An arginine jutting from a helix, with a largely nonpolar surface running alongside it, marked the binding site on this archaeal phage tail assembly protein. The binder was an antibody Fv. Its structures and binding effects, however believable, were all computed, and none was measured.

Target: MSELDILVGKPMTKNIGGVELTLHPLTLEDFDVAVQAASDDDQVRAKGIIALVKRTLEKSYPNEKNLMKKIGLRYMADLVTFCLEVNGLSGETTPLEKGGDQQMKSDSQG

Starting Fv: VH: EVQLVESGGGLIQPGGSLRLSCAASGLTFISLFHHWVRQAPGKGLEWVSVLFLGVFKLYADSVKGRFTISRNNSKNTLYLQMNSLRAEDTAIYYCARSFSPERQSWGQGTLVTVSS VL: DIQMTQSPSSVSASVGDRVTITCRASQGIDDRLAWYQQKPGKAPQLLIYAASSLLSGVPPRFSGSGSGTDFTLTITSLQPEDFASYYCQQQDGGNGYTFGGGTKVEIK

A model of the two together, with the target as the first chain:
């Protein structure tokens, strides 16, 4: 097996709203969205995070059309949290925003 | 290591305005939710407002139309603009931030007293 | 806003006692309920999320149960450090983050 397989992201599963949701991480092809999601500008960041959720859902459920139109806003926080975790974007260390030593965990609520 | 510090509390007369600040320092985590929660002296906790993703805002019915939540991301500071203050707004105001329920931080609170 | 009705408002108890606190939501919130502990002069601390998930580091004598509208926090063997106020909070997205009225657990 190629040693490059180590760099391929692994899918994660979480129960959201009673549904077992398995999400596959985005790849370097989606770097534009990852940059937007890390923006210091709140509007750019919000758009980037929403785009990250959309692309992660589309990659993970390519045969499900219009998921962004069907899934209730009630689950938006759960999906945002889970998509950030799947894509390795849930931890941070910055000069202005420094995280504690708390362990990151998946949850079924927002 | 992570500290949230509220400021801007004080004594104000009814009808007045006040802006609370909540500055984060130290090693922080990504935060999706920023909250204001208040507690009147000798009373229980009351949720006031939340800011989600820096753009989506919700307010408790008791403050809707009078209070505005906002954030300056470059200063890592959350604000609560309080207008048309009333005696029932007297409370210790806490800020909180979270990525998820199990990953959250709270400040120490700042006292707002609204009286003539 | 979702109303959260918490009872009792206070409990007088001894070390070793079992304490039960209930919380009722005005509408269904699935398991989207948290329990907080607050000691005098301090900010609240999370004990339980998702109705029954115990936060890491919280002693196992604390447990939560319920779903829908009716929820319970139980302390199975009260310890001296457990004398505090307890609050439920609904976390049903889009419906605010409403707290119950609180329960003060006092030493008998």
């Amino acid at each position: 097996m190629s040693e490059l397989d180590i760099l391929v992201g692994k899918p994660m599963t979480k129960n959201i709203g009673g549904v077992e949701l398995t999400l596959h991480p985005l790849t370097l092809e989606d770097f534009d969205v990852a940059v937007q999601a890390a923006s210091d500008d709140d509007q750019v960041r919000a758009k980037g995070i929403i785009a990250l959720v959309k692309r992660t859902l589309e990659k993970s459920y390519p045969n499900e059309k219009n998921l962004m139109k069907k899934i209730g806003l009630r689950y938006m926080a759960d999906l945002v949290t889970f998509c950030l975790e799947v894509n390795g974007l849930s931890g941070e260390t910055t000069p202005l925003e420094k995280g504690g030593d708390q362990q990151m965990k998946s949850d079924s609520q927002g | 290591e992570v500290q949230l510090v509220e400021s801007g509390g004080g004594l104000i007369q009814p009808g007045g305005s006040l802006r609370l600040s909540c500055a984060a320092s130290g090693l922080t985590f990504i935060s999706l939710f920023h909250h204001w929660v208040r507690q009147a002296p000798g009373k229980g906790l009351e949720w006031v407002s939340v800011l989600f993703l820096g753009v989506f805002k919700l307010y408790a019915d008791s403050v809707k139309g009078r209070f505005t939540i906002s954030r300056n991301n470059s200063k890592n500071t959350l604000y609560l603009q309080m207008n048309s203050l009333r005696a029932e707004d007297t409370a210790i105001y806490y800020c909180a931030r979270s990525f998820s329920p199990e990953r959250q931080s709270w400040g120490q609170g700042t006292l707002v007293t609204v009286s003539s | 806003d979702i109303q959260m009705t918490q009872s009792p408002s206070s409990v007088s108890a001894s070390v070793g006692d079992r304490v039960t606190i209930t919380c009722r939501a005005s509408q269904g919130i699935d398991d989207r309920l948290a329990w907080y502990q607050q000691k005098p002069g301090k900010a609240p601390q999370l004990l339980i999320y998702a109705a029954s998930s115990l936060l890491s580091g919280v002693p196992p004598r604390f447990s939560g149960s319920g779903s829908g509208t009716d929820f319970t926090l139980t302390i199975t063997s009260l310890q001296p450090e457990d004398f505090a106020s307890y609050y439920c909070q609904q976390q049903d997205g889009g419906n605010g983050y409403t707290f119950g009225g609180g329960t003060k657990v006092e030493i008998k």

Numbering runs sequentially along each chain. Antibody residues are labelled heavy or light, and unlabelled ones belong to the target. At the start, the arginine, R74, formed salt bridges with light D30 and light D92, while the heavy loops covered helical residues from D42 to I49 and M76 to E85, along with the loop around S90. Each mutant was compared with its parent, the best design up to that point.

The first mutant was heavy T28K+L53M+R103W+Q104L. Heavy T28 had grazed E92, heavy L53 had rested on I49, heavy R103 had hydrogen-bonded to the S90 backbone, and heavy Q104 had no steady contact. Predicted effect on binding to the target: essentially none, so the parent stayed. In a shifted pose, the methionine reached A46, I49 and V80, the lysine brushed K105, and the tryptophan and leucine made no lasting contact. Heavy L32 left V80 and heavy V55 left Q43, so gains and losses may have cancelled.

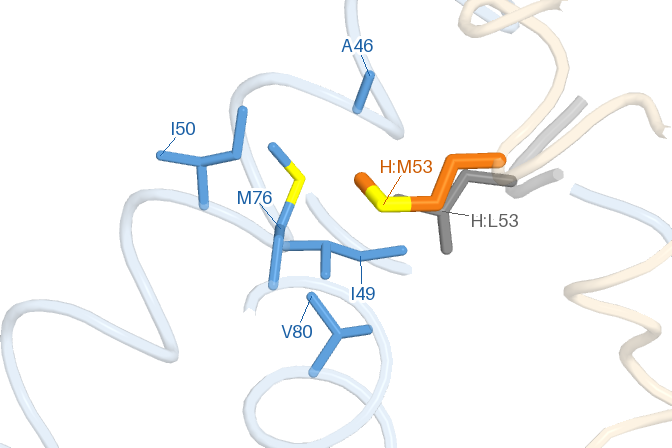
Heavy L53M near A46, I49 and V80, with the old side chain gray, the new one orange and target residues blue. Dashes in these pictures mark polar contacts in a single prediction; some don't hold up in repeat predictions, and the text doesn't count them.

Heavy L27I+F29I with light D92E altered a leucine lying against T93, a phenylalanine skimming E92 and an aspartate paired with R74. With these substitutions, affinity was expected to decrease, and they were dropped. No reliable pose emerged. Glutamate keeps the charge but adds length, which might have strained the salt bridge, though either isoleucine could also have been responsible.

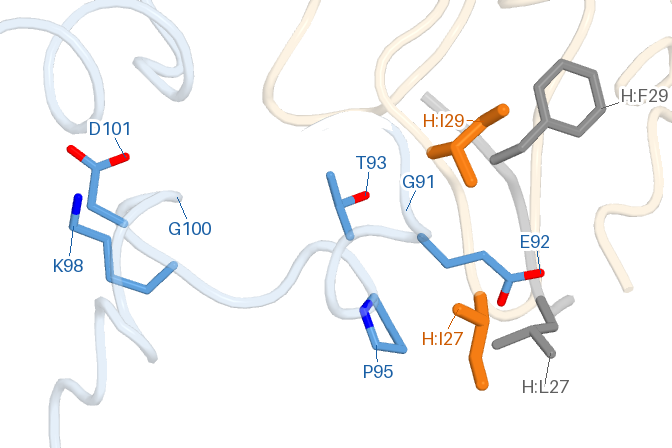
Heavy F29I and heavy L27I near G91, E92 and T93.

Heavy F29R+V55T came with light L33Q. Heavy F29 had only grazed E92, heavy V55 had sat against D42, Q43 and A46, and light L33 had no steady contact. Predicted affinity after the change: reduced, leaving the parent in place. The complex could not be modelled with confidence. The valine had been the most engaged of these residues, making it a suspect.

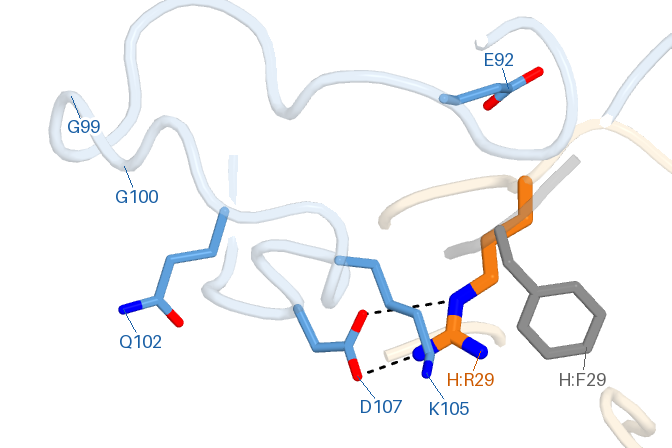
Heavy F29R near E92, G99 and G100.

In heavy T28R+F29Y+I30R+L58N, the outgoing threonine and phenylalanine had brushed E92, the isoleucine had loosely met L84, L89 and G91, and the leucine had no steady contact. The predicted effect was favorable, and this mutant became the parent. The pose moved, and heavy R30 hydrogen-bonded to the backbones of A37 and L89, lay against L84 and S90, and made a main-chain bond with S90. Heavy R28 and heavy Y29 only skimmed that loop, heavy N58 stayed clear, and heavy R103 lost its bond to S90. Arginine's reach and hydrogen-bond donors suit exposed backbone carbonyls, making heavy R30 a plausible, though here unisolated, contributor.

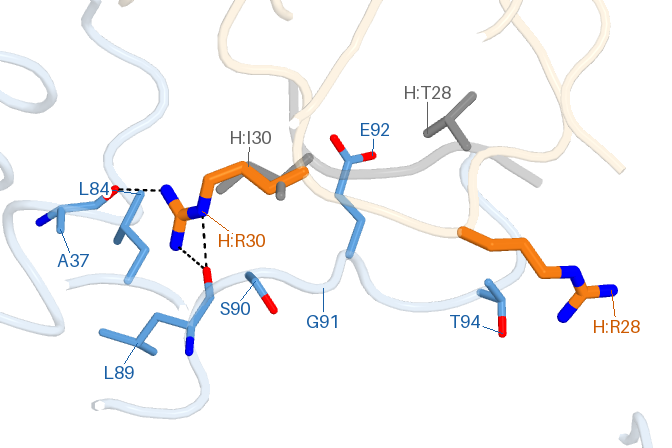
Heavy I30R and heavy T28R near A37, L84, L89, S90 and E92.

Light G94W replaced a CDR-L3 glycine that had no steady contact. Affinity was expected to increase, and the substitution was carried forward. The tryptophan hydrogen-bonded to the L73 backbone and settled against M76, while a shift in pose cost heavy R30 its packing on S90 and heavy L32 its contact with T81. An indole offers both a broad nonpolar face and a donor, which probably suited this unused patch.

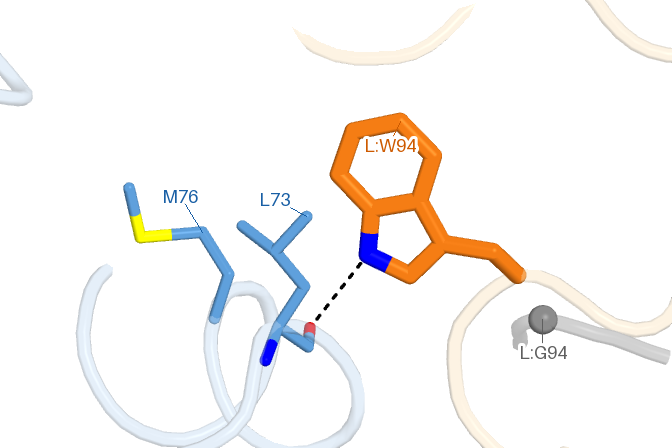
Light G94W beside L73 and M76.

Heavy F33Q was combined with light R32Y+N95Q. Heavy F33 had lain on A77, and light N95 had no steady contact. Light R32 had touched Y75 and formed a salt bridge with D78, but sat close to the like charge of R74. Predicted affinity improved, and the mutant took over as parent. Light Y32 both hydrogen-bonded to D78 and packed against it, heavy Q33 barely reached A77, and light Q95 stayed free. The pose shifted, taking heavy F52 off V80. Holding D78 without repelling R74 may have helped, but the tyrosine was never tested alone.

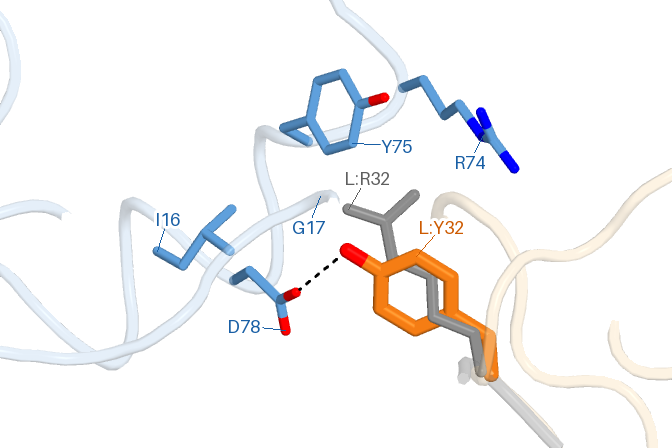
Light R32Y near R74, Y75 and D78.

Heavy R30F+L32F with light D92Q changed the arginine bonded to A37, L89 and S90, a leucine now covering V80, T81 and L84, and an aspartate paired with R74. The predicted effect was strongly unfavorable, and the parent was kept. No trustworthy pose was found. Phenylalanine cannot make arginine's side-chain hydrogen bonds and glutamine cannot form a salt bridge, so either loss could have mattered, as could extra bulk at heavy 32.

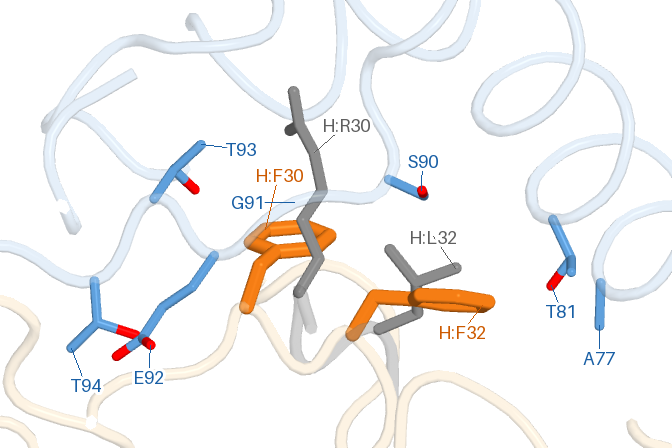
Heavy R30F and heavy L32F, laid onto the parent's pose, near A77, T81 and S90.

Heavy F52M+S100H was paired with light G28P+G93S. Heavy F52 had rested on M76 and A77. The others had made glancing contacts: heavy S100 with T81, light G28 with R74, and light G93 with R74 and A77. Affinity was expected to fall sharply, and the set was discarded. With no dependable pose, the cause stayed open. Losing the flat ring or restricting the glycine-containing loops were both possibilities.

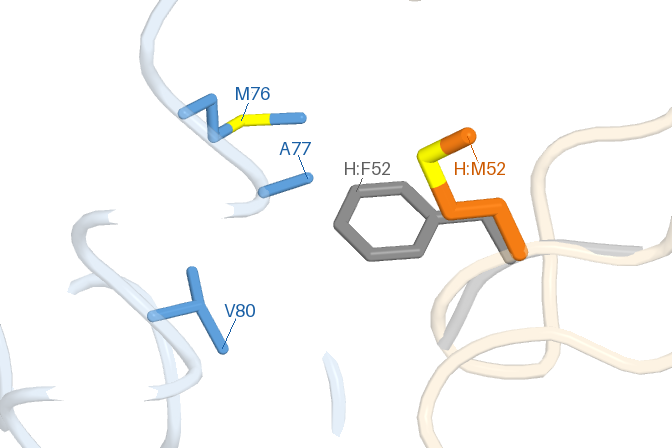
Heavy F52M near M76, A77 and V80.

Heavy R30I restored the starting residue in place of the arginine that had bonded to A37, L89 and S90 and leaned on L84. Predicted affinity after the reversion: reduced, so the arginine stayed. The isoleucine merely grazed G91 and E92, the pose moved, and heavy Y29 lost the packing it had acquired on S90. This single substitution supported a role for heavy R30, probably as an anchor to the target's backbone.

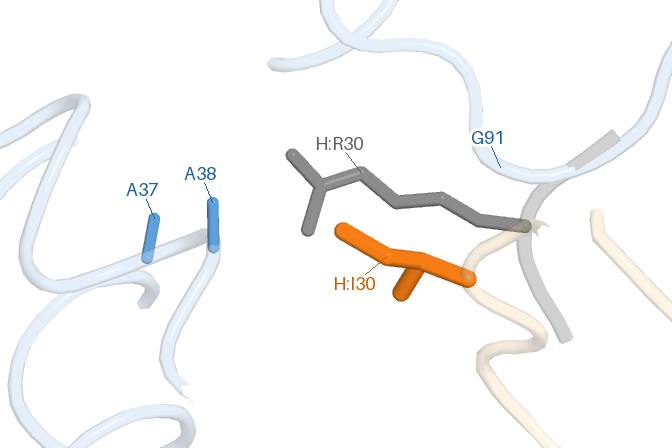
Heavy R30I near A37, A38 and G91, with the old binder laid onto the new pose.

Heavy V55T, on its own, changed the CDR-H2 valine lying against D42, Q43 and A46. The predicted effect was strongly unfavorable, and the valine was retained. The pose became uncertain. Threonine has nearly the same shape but exchanges a methyl for a hydroxyl, so this spot seemed to need a nonpolar surface despite its polar neighbors. That also fitted the earlier mutant containing heavy V55T.

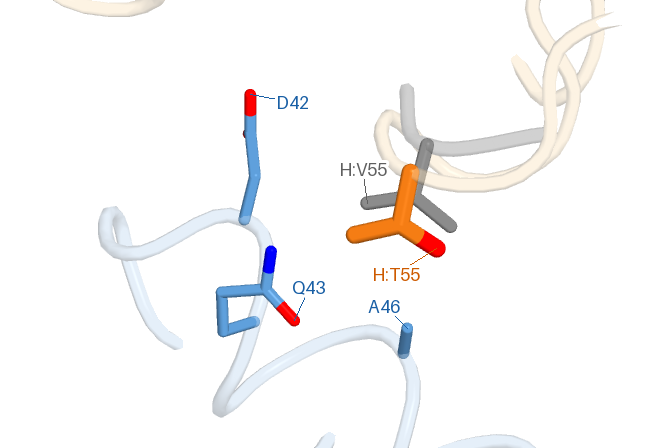
Heavy V55T beside D42, Q43 and A46.

Heavy Y29F+R30V+G54N came with light I29Y. Heavy Y29 had rested on S90, heavy R30 had held the backbone at A37, L89 and S90, heavy G54 had skimmed D42 and R45, and light I29 had brushed R74. Affinity was expected to drop steeply, and the parent stood. No convincing pose was obtained. Valine, like isoleucine, lacks arginine's reach and donors, which probably explained part of the loss.

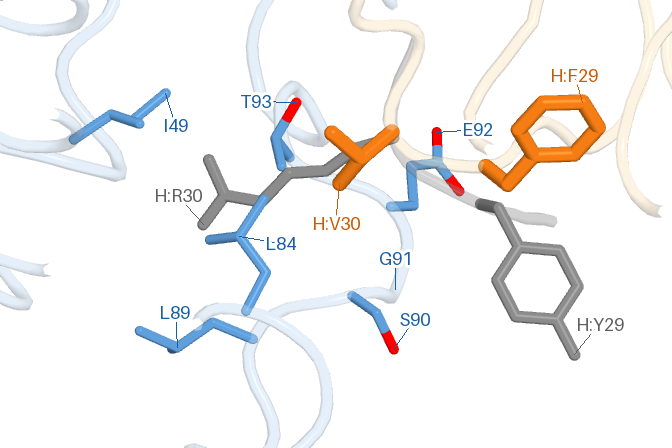
Heavy R30V and heavy Y29F near L84, L89 and S90.

Heavy G26V+Q33Y+F99D was joined by light G28S. Heavy G26 had no steady contact, while heavy Q33 had grazed A77 and light G28 had grazed R74. Heavy F99 had covered T81, L84, E85 and S90, with a backbone hydrogen bond to T81. Predicted affinity was greatly reduced, and nothing was carried forward. The model gave no secure pose. Aspartate would remove the ring's packing and put a negative charge near E85, a likely but unisolated cause.

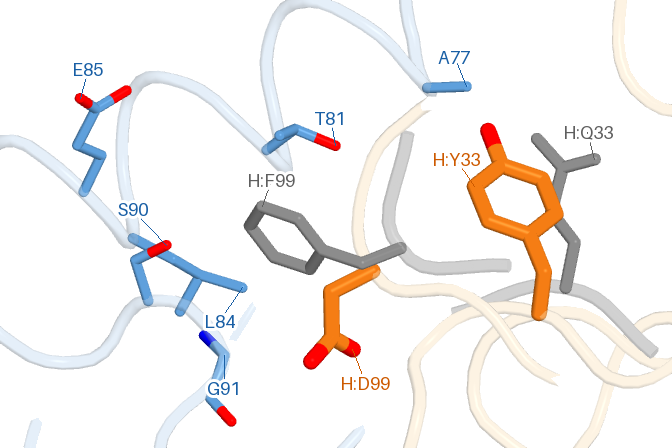
Heavy F99D and heavy Q33Y near A77, T81, L84 and E85.

Heavy G54K+F99H+R103F replaced the glycine near D42 and R45, the same CDR-H3 phenylalanine, and an arginine that by now formed a salt bridge with E85. The predicted effect was strongly unfavorable, leaving the parent unchanged. The placement of the Fv was unresolved. Lysine might have been repelled by R45, histidine offered a more polar ring, and phenylalanine could not pair with E85, but their shares could not be separated.

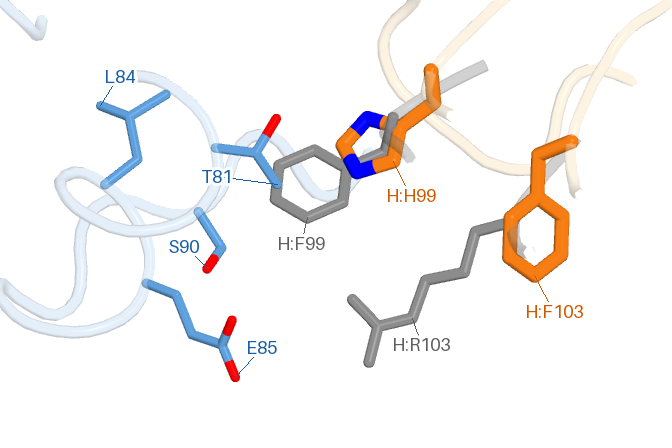
Heavy F99H and heavy R103F near T81, L84, E85 and S90.

Heavy R30S+F52Y+R103H altered the residues that had gripped the backbone at A37, L89 and S90, covered M76 and A77, and paired with E85, respectively. A large decrease in affinity was expected, and the mutant was set aside. No firm pose was available to explain it. Serine is short and histidine mostly uncharged, so probably neither could stand in for arginine.

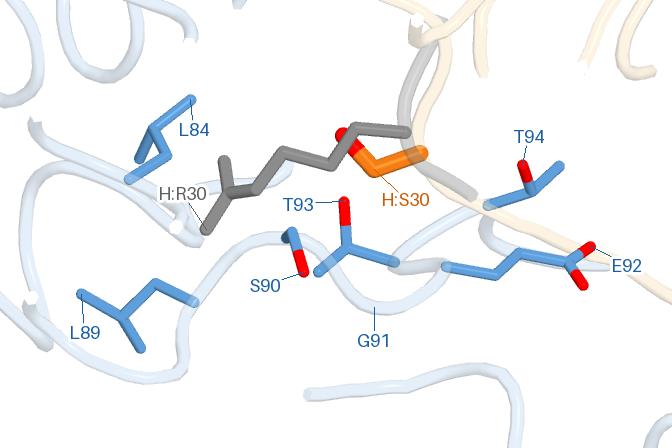
Heavy R30S, laid onto the parent's pose, near L84, L89 and S90.

Heavy R103F, by itself, replaced the salt-bridge partner of E85. Predicted affinity after this substitution: greatly reduced, so the parent was kept. The phenylalanine found no steady contact, and heavy Y29 came off S90. The charge probably mattered, especially with heavy E102 also close to E85. Tryptophan had been tolerated here in the first mutant, but among other substitutions and before the bridge existed, suggesting that the need depended on the pose.

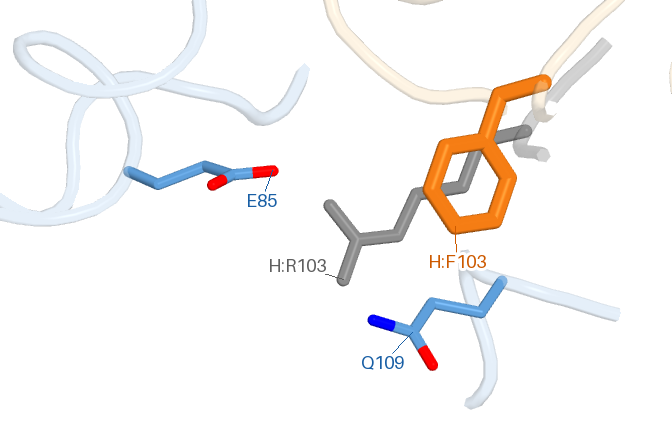
Heavy R103F near E85 and Q109.

Heavy L27R+L32I+F56M came with light G93Q. Heavy L27 had lain against E92, heavy L32 against V80, T81 and L84, and heavy F56 against I50, while light G93 had skimmed R74 and A77. The predicted effect was unfavorable, and the set was not kept. Heavy R27 formed a salt bridge with E92, light Q93 touched A77 and bonded to its backbone, and light D30 and light W94 gained packing on R74 and L73, respectively. However, heavy I32 kept only V80, heavy M56 lost I50, and heavy Y29 left S90. The lost packing may have outweighed the gains.

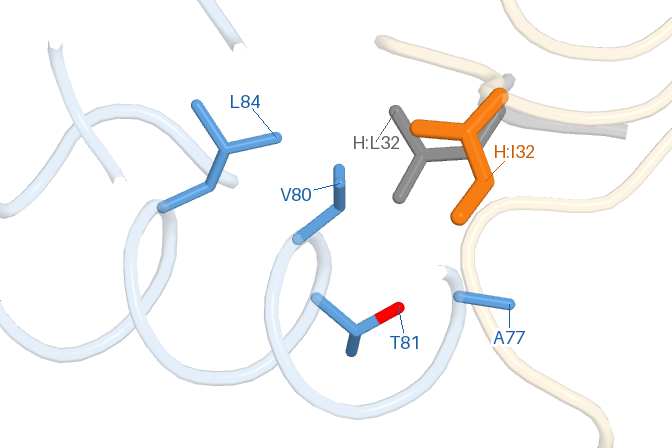
Heavy L32I near A77, V80, T81 and L84.

The best design overall carried heavy T28R+F29Y+I30R+F33Q+L58N and light R32Y+G94W+N95Q. Its interface was modelled confidently, and its predicted binding was far better than that of the starting Fv.

Final Fv: VH: EVQLVESGGGLIQPGGSLRLSCAASGLRYRSLQHHWVRQAPGKGLEWVSVLFLGVFKNYADSVKGRFTISRNNSKNTLYLQMNSLRAEDTAIYYCARSFSPERQSWGQGTLVTVSS VL: DIQMTQSPSSVSASVGDRVTITCRASQGIDDYLAWYQQKPGKAPQLLIYAASSLLSGVPPRFSGSGSGTDFTLTITSLQPEDFASYYCQQQDGWQGYTFGGGTKVEIK

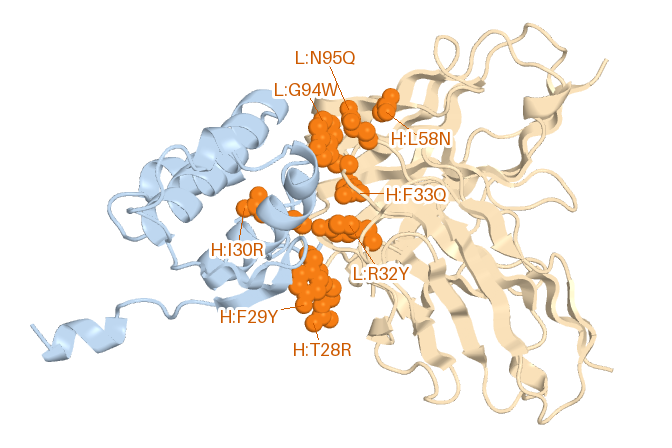
The whole final complex, with the target pale blue, the binder pale orange and side chains that differ from the start as orange spheres.

The predictions favored four features with support from single substitutions: arginine at heavy 30 for the A37 and L89 backbones, nonpolar valine at heavy 55 against D42, Q43 and A46, a positive charge at heavy 103 for E85, and tryptophan at light 94 beside L73. Less directly, they favored nonpolar packing on the helices from heavy L32, heavy F52, heavy F56 and heavy F99, aspartates at light 30 and light 92 for R74, and a neutral hydrogen-bond donor such as light Y32 for D78. They argued against a hydroxyl at heavy 55, short or nonpolar residues at heavy 30, removing the charge opposite E85, and trading established packing for new polar contacts.